# A nanobody against Hsp15: side-chain recognition across a β-strand surface

The target was Hsp15, a heat shock protein from Geminicoccaceae, and the sequence used may represent a single domain of it. The binding site lay mostly on β-strands, with aliphatic side chains bordered by polar and charged residues and by adjoining loops.

Target sequence: MNASELRLDKWLWHARFARSRDKAAALIQERKVRINGQLATKLHHRLRLGDVVVLNDPSAIRVMRVRGLGLRRGSATDAVELYETLAVETA

Starting nanobody (VHH): EVQLVESGGGQVETGGSLRLSCQASGSISRFILLAWFRQRPGKEREFVATIVRRNGSTTYGSSVKGRFTISRDNAKSTVYLQMNSLKPEDTAVYYCYAISRLTESWGQGTQVTVSS

A model of the two together, with the target as the first chain:
Amino acid sequence: MNASELRLDKWLWHARFARSRDKAAALIQERKVRINGQLATKLHHRLRLGDVVVLNDPSAIRVMRVRGLGLRRGSATDAVELYETLAVETA
Amino acid sequence: EVQLVESGGGQVETGGSLRLSCQASGSISRFILLAWFRQRPGKEREFVATIVRRNGSTTYGSSVKGRFTISRDNAKSTVYLQMNSLKPEDTAVYYCYAISRLTESWGQGTQVTVSS
């Protein structure tokens, strides 16, 4: 049975926005992640298909819509299928 | 701090149209993305539409694509949502949203009610 939701820290790692679970945790703890416009403060926040994720770091701001959750951290090709990029702007 | 105020909500019959406006207290040209979200009764807030600064491209939620149009008028510091062919499922509080690398603003929301 496929899950209908996934922990935010795990999704960031699956989608390759973080190289490790620890790095994903850092993004959340450093207030760099918003879900549907609300600041994400918990690593285990339940992320669902169709949610809008904003990742704002010093190099760029990215706005993405969740398209998949992934069963595991796959290849880079697998990772890009997990989201649709809505907007991006580099510093 | 830029404040966003939505207007144009109200009650309309199925098949009708409404135009929402979102007036900003300052320039909207600095935001990389302007958007509308909505919260339907008993549901979590969901994405409706975006427009990006750089090239003006727009993106829509699947349930509203083809019926809703987001636009902006930088001179008036205003974001619009034209909603056509409204359905009871579109009943929600609609929120205007703006974000840049440095700041984020939400409107207070405006109620749209679509009667059968």

Residues are numbered sequentially along each chain, without an antibody numbering scheme. All structures and binding effects described here were computed, and none is an experimental measurement.

In the starting model, the binder's CDR1 rested on target I61, V63 and E89, while CDR2 met target L86, A87 and E89. CDR3 reached from target R34 and G37 to N56, P58, I61 and A91, and the framework added contacts around target N36, R48 and V52. Each variant was made from, and compared with, the best design at that point, called the parent.

## I32R and E104Y

The variant combining I32R in CDR1 with E104Y in CDR3 ranked worse and was dropped. Arginine kept the isoleucine's contacts with target I61 and E89 and added a hydrogen bond to the backbone of target D57. Tyrosine still lay against target R34 but could not replace the glutamate's salt bridge. The whole binder also shifted, so the decline could not be assigned to either change.

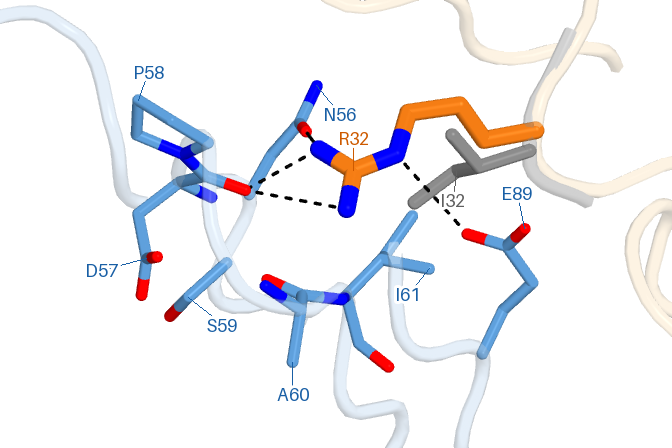
Binder I32R near target D57, I61 and E89, with the old binder laid onto the new pose, the old side chain in gray, the new one in orange and target residues in blue. In every panel, a dashed line is a polar contact in that particular model; the discussion ignores those that don't recur across predictions.

## I99V and S100G

Together, the CDR3 changes I99V and S100G had a neutral predicted effect and were not kept. Binder I99 had leaned on target I61, whereas the shorter valine met target V54 and V63. Position 100 only grazed the target as either serine or glycine. Nonpolar contacts were redistributed elsewhere, and binder E44 lost its salt bridge to target R48, so gains and losses may have cancelled.

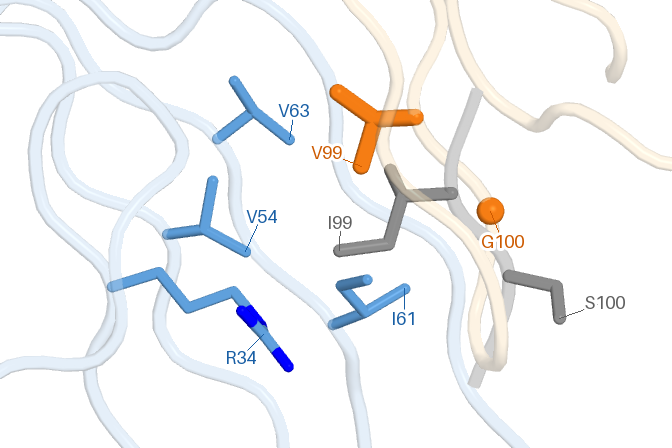
Binder I99V and S100G with target R34, V54, I61 and V63.

## I32V

The CDR1 change I32V left the ranking about the same, and the parent stayed in place. Valine, also β-branched but one carbon smaller, preserved the contacts with target I61 and E89, while binder R101 gained a contact with target A60. The extra carbon of isoleucine appeared dispensable.

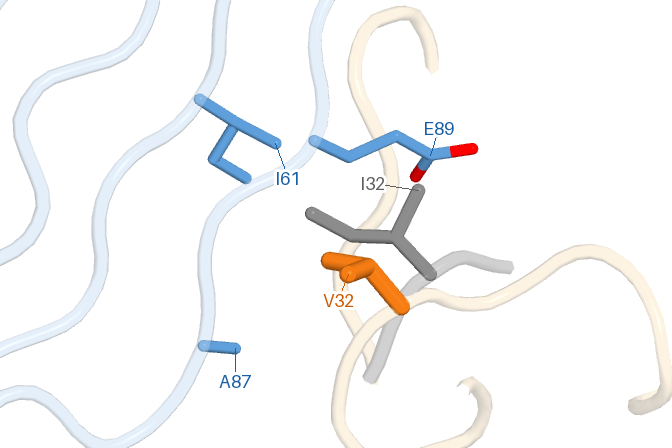
Binder I32V beside target I61, A87 and E89.

## E104Q

In CDR3, E104Q was predicted to stabilize the complex, and this variant became the parent. Glutamate had formed a salt bridge with target R34. Glutamine stayed against that arginine, hydrogen-bonded to it and also bonded to the backbone of target G37. An amide can donate hydrogen bonds as well as accept them, which may have suited this mixed polar environment better than a carboxylate did.

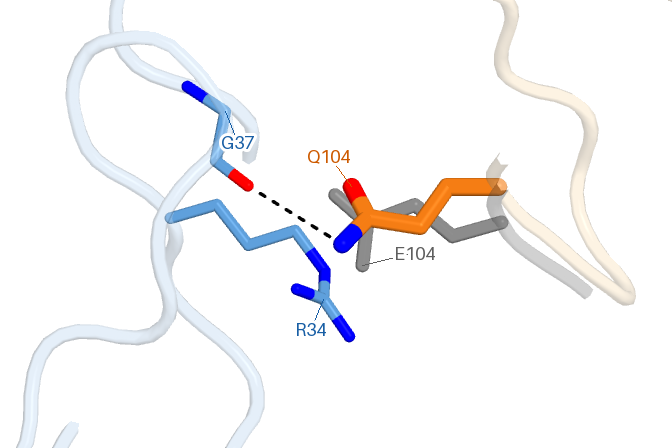
Binder E104Q with target R34 and G37.

## L33F and R53L

Pairing L33F in CDR1 with R53L in CDR2 gave a variant that matched the parent in silico and was not adopted. Phenylalanine retained the leucine's contacts with target V63 and L86 and extended to target V52. At binder position 53, leucine gave up the salt bridge to target E89 and found no lasting partner. Broader nonpolar contact may have offset the lost ion pair, although this variant alone could not separate the effects.

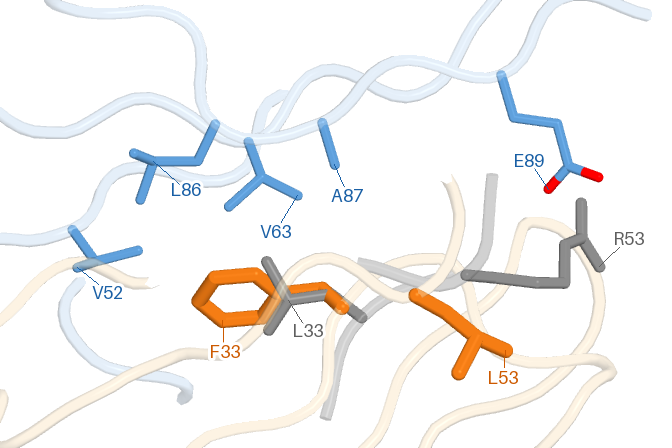
Binder L33F and R53L with target V52, V63, L86 and E89.

## I32H

The predicted effect of I32H in CDR1 was strongly negative, and isoleucine stayed. In the parent it lay against target I61, A87 and E89, but the histidine variant could not be placed reliably on the target. A polar, flat ring may fit poorly where a branched aliphatic group sat, though there were no dependable contacts to confirm this.

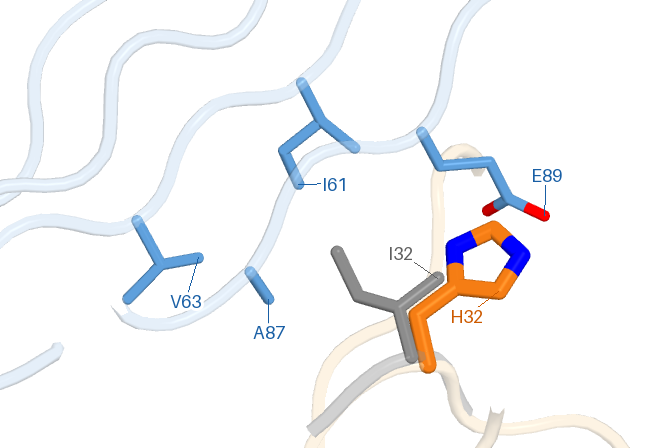
Binder I32H, with the variant laid onto the parent's pose, near target I61, V63, A87 and E89.

## I32D

At the same position, I32D was expected to reduce affinity and was set aside. Aspartate still touched target I61 and E89, but no longer A87, and it brought a negative charge close to the E89 carboxylate. Repulsion and poorer nonpolar contact were plausible causes. Binder F47 and Y60 also lost their contacts with target R65.

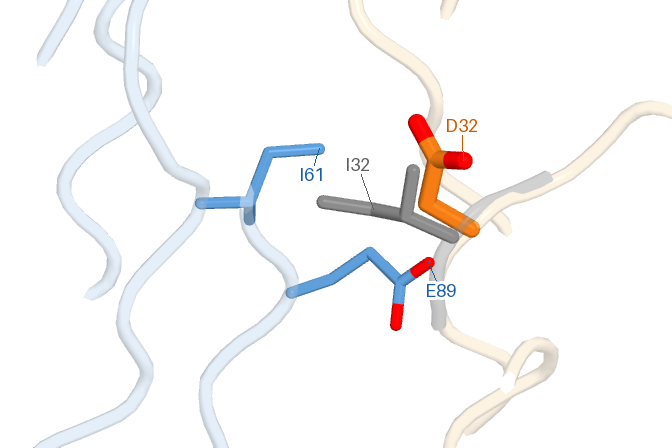
Binder I32D beside target I61 and E89, with the old binder laid onto the new pose.

## R101G

The CDR3 variant R101G underperformed in silico, so arginine was retained. Binder R101 had formed a backbone hydrogen bond with target N56, bonded to the main chain of target D57 and P58, and rested on target I61 and A91. Glycine merely brushed I61, and binder I99 lost contact with target V54. The arginine probably served both as a polar anchor and as a packing surface, and glycine had no side chain for either role.

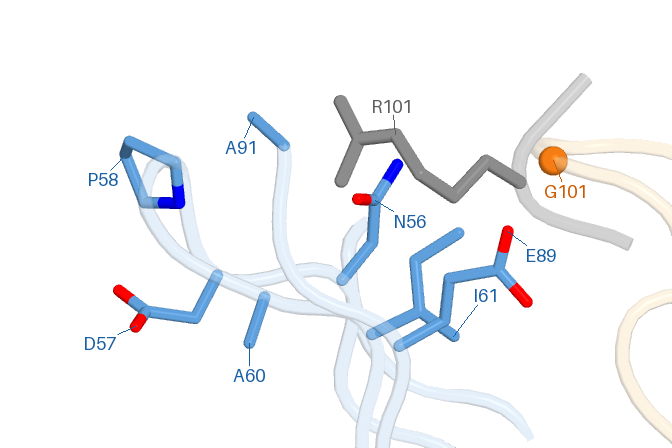
Binder R101G with target N56, D57, P58, I61 and A91.

## L33F

On its own, L33F in CDR1 outperformed the parent in silico and was carried forward. The ring again spanned target V52, V63 and L86, where leucine had not reached V52. Fuller coverage of this hydrophobic patch apparently outweighed the contacts that binder I99 and R101 lost with target I61. Since the earlier L33F and R53L pair came from the same parent, the comparison suggested that removing binder R53 had masked the benefit.

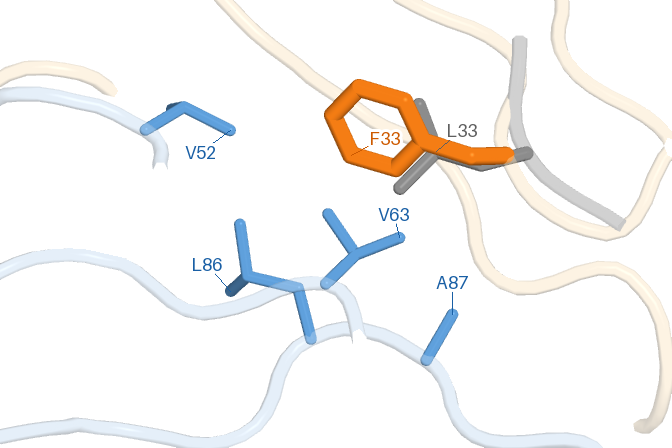
Binder L33F against target V52, V63, L86 and A87.

## F33Q

The change F33Q was predicted to destabilize the complex greatly, and phenylalanine stayed. Glutamine touched target V63 but lost V52 and L86, and framework residue F37 of the binder also parted from target V52. A polar amide is costly to desolvate against aliphatic groups that offer no hydrogen bonds. The results for leucine, phenylalanine and glutamine together pointed to a need for broad nonpolar surface here.

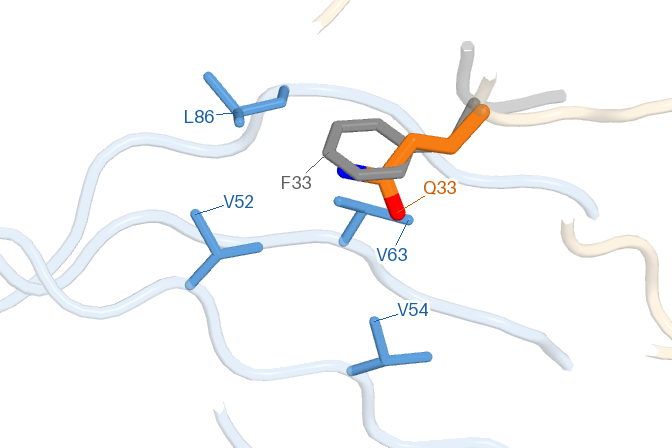
Binder F33Q with target V52, V54, V63 and L86.

## I32V with F33 and Q104 in place

Made in a parent that now carried F33 and Q104, I32V ranked better and was kept. Valine contacted target I61 and E89 just as isoleucine had. The differences lay in CDR3, where binder I99 and R101 regained target I61 and I99 left target V54. The smaller side chain may have let the loops settle around the larger F33. A change that had been neutral earlier thus depended on its background.

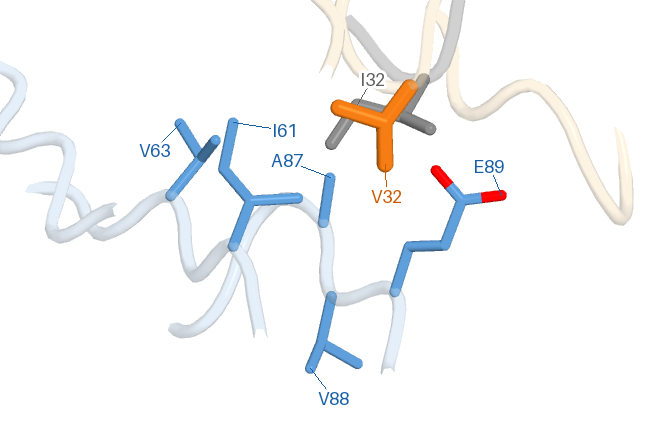
Binder I32V among target I61, V63, A87, V88 and E89.

## L34T and S100N

The predicted effect of L34T in CDR1 combined with S100N in CDR3 was positive, and both entered the parent. Binder position 34 made no persistent target contact before or after. Asparagine at position 100 skimmed target N56 and I61, as serine had, and also came lightly against target E89. These contacts did not explain the gain, and neither change was tested alone.

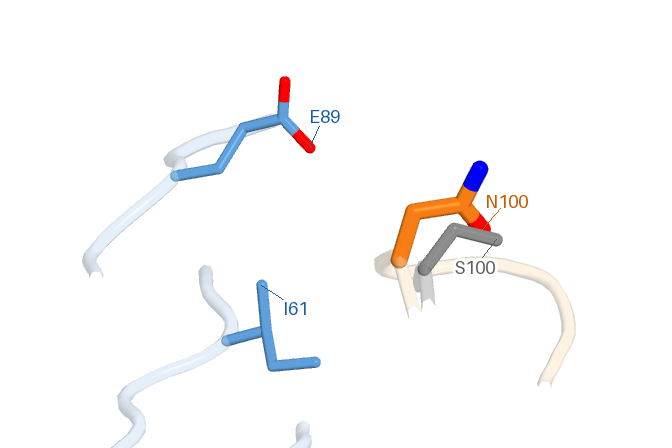
Binder S100N near target I61 and E89.

## I99W

With I99W in CDR3, the variant ranked far worse and was discarded. Isoleucine had rested on target I61, while tryptophan yielded no trustworthy binding geometry. Because valine had been tolerated here alongside S100G, excess bulk was a reasonable inference: the indole may not have fitted between the binder and the target's strands.

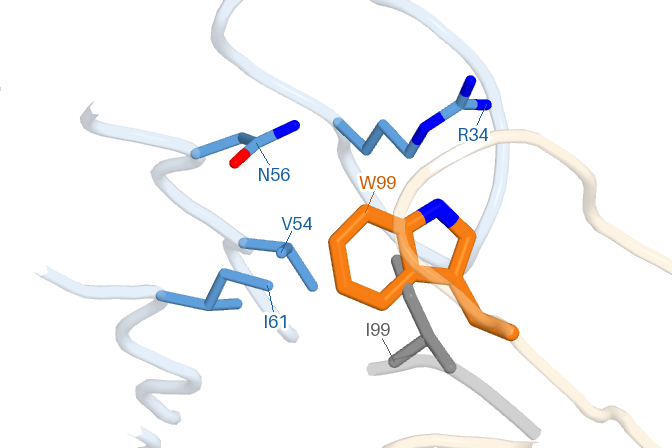
Binder I99W with target R34, V54, N56 and I61.

## S57K

In CDR2, S57K was expected to leave affinity about unchanged, and it was not retained. Serine had no regular partner on the target, whereas lysine formed a salt bridge with target E84. An ion pair at the edge of an interface often barely repays the cost of desolvating its charges and ordering a flexible side chain, which may have been the case here.

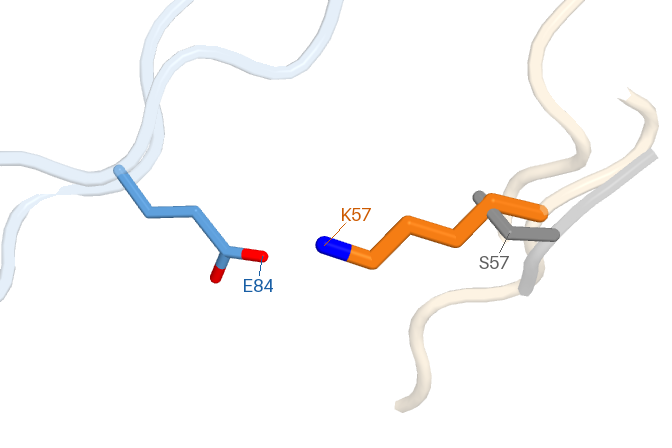
Binder S57K and target E84.

## R54V

Another CDR2 change, R54V, ranked level with the parent, which was kept. Neither arginine nor valine engaged the target consistently from this position. That fitted the indifference to charge and size, and contrasted with the neighbouring binder R53, which paired with target E89.

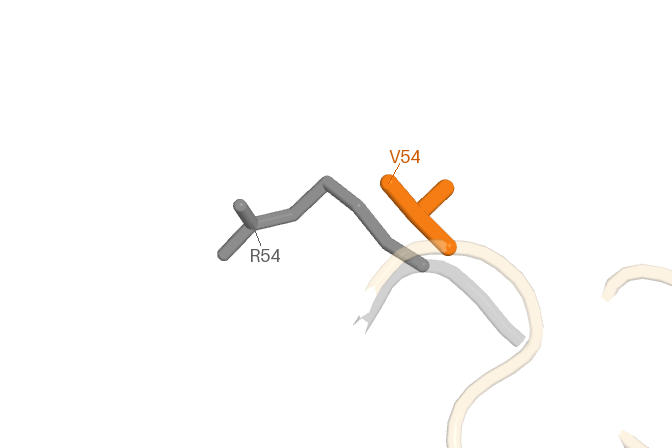
Binder R54V, with no target residue close enough to be drawn.

## R101F

The CDR3 change R101F was expected to reduce affinity sharply and was rejected. Phenylalanine kept the contacts with target I61 and A91 and added A60, E89 and T90, but the hydrogen bonds to target N56 and P58 disappeared. Taken with R101G, this suggested that polar anchoring mattered at this position and that wider packing could not replace it.

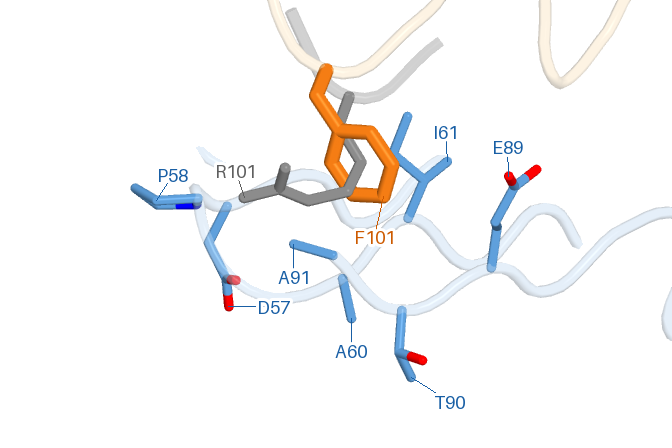
Binder R101F with target P58, A60, I61, E89, T90 and A91.

## The resulting design

The best design carried I32V, L33F, L34T, S100N and E104Q. It ranked far better than the starting nanobody, and its interface was predicted with confidence.

Final sequence: EVQLVESGGGQVETGGSLRLSCQASGSISRFVFTAWFRQRPGKEREFVATIVRRNGSTTYGSSVKGRFTISRDNAKSTVYLQMNSLKPEDTAVYYCYAINRLTQSWGQGTQVTVSS

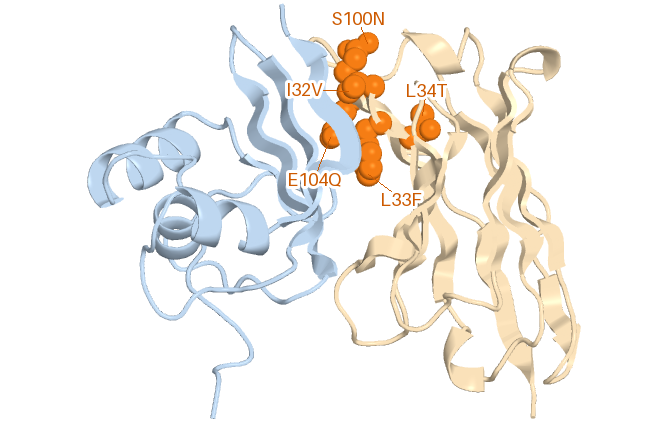
The whole final complex, with the target in pale blue, the binder in pale orange and the side chains that differ from the start as orange spheres.

## What the predictions favored against Hsp15

The predictions favored a nonpolar centre with closely matched side-chain sizes. Binder position 33 did best with phenylalanine spread over target V52, V63 and L86. Binder positions 32 and 99, both against target I61, suited compact aliphatic residues: valine at 32 once F33 and Q104 were present, and isoleucine at 99.

Around this centre, the models preferred specific polar groups. Binder R101 hydrogen-bonded to target N56 and P58, and binder R53 appeared worth keeping opposite target E89. Glutamine was preferred to glutamate at binder position 104, although in the final model it only lay against target R34, without its earlier hydrogen bonds. Binder T34 and N100 were supported only as a pair. Framework residues F37, E44, R45, F47, Y60 and W106 of the binder, along with its T50, T59 and Y97, completed the interface but were never varied.

The changes to avoid, according to the predictions, were histidine or aspartate at binder position 32, a polar amide at 33, tryptophan at 99 and loss of the arginine at 101. Valine at binder position 54 and an added salt bridge from position 57 made little difference. Overall, the predictions favored covering the target's hydrophobic patch without crowding it, while keeping the polar anchors at its rim.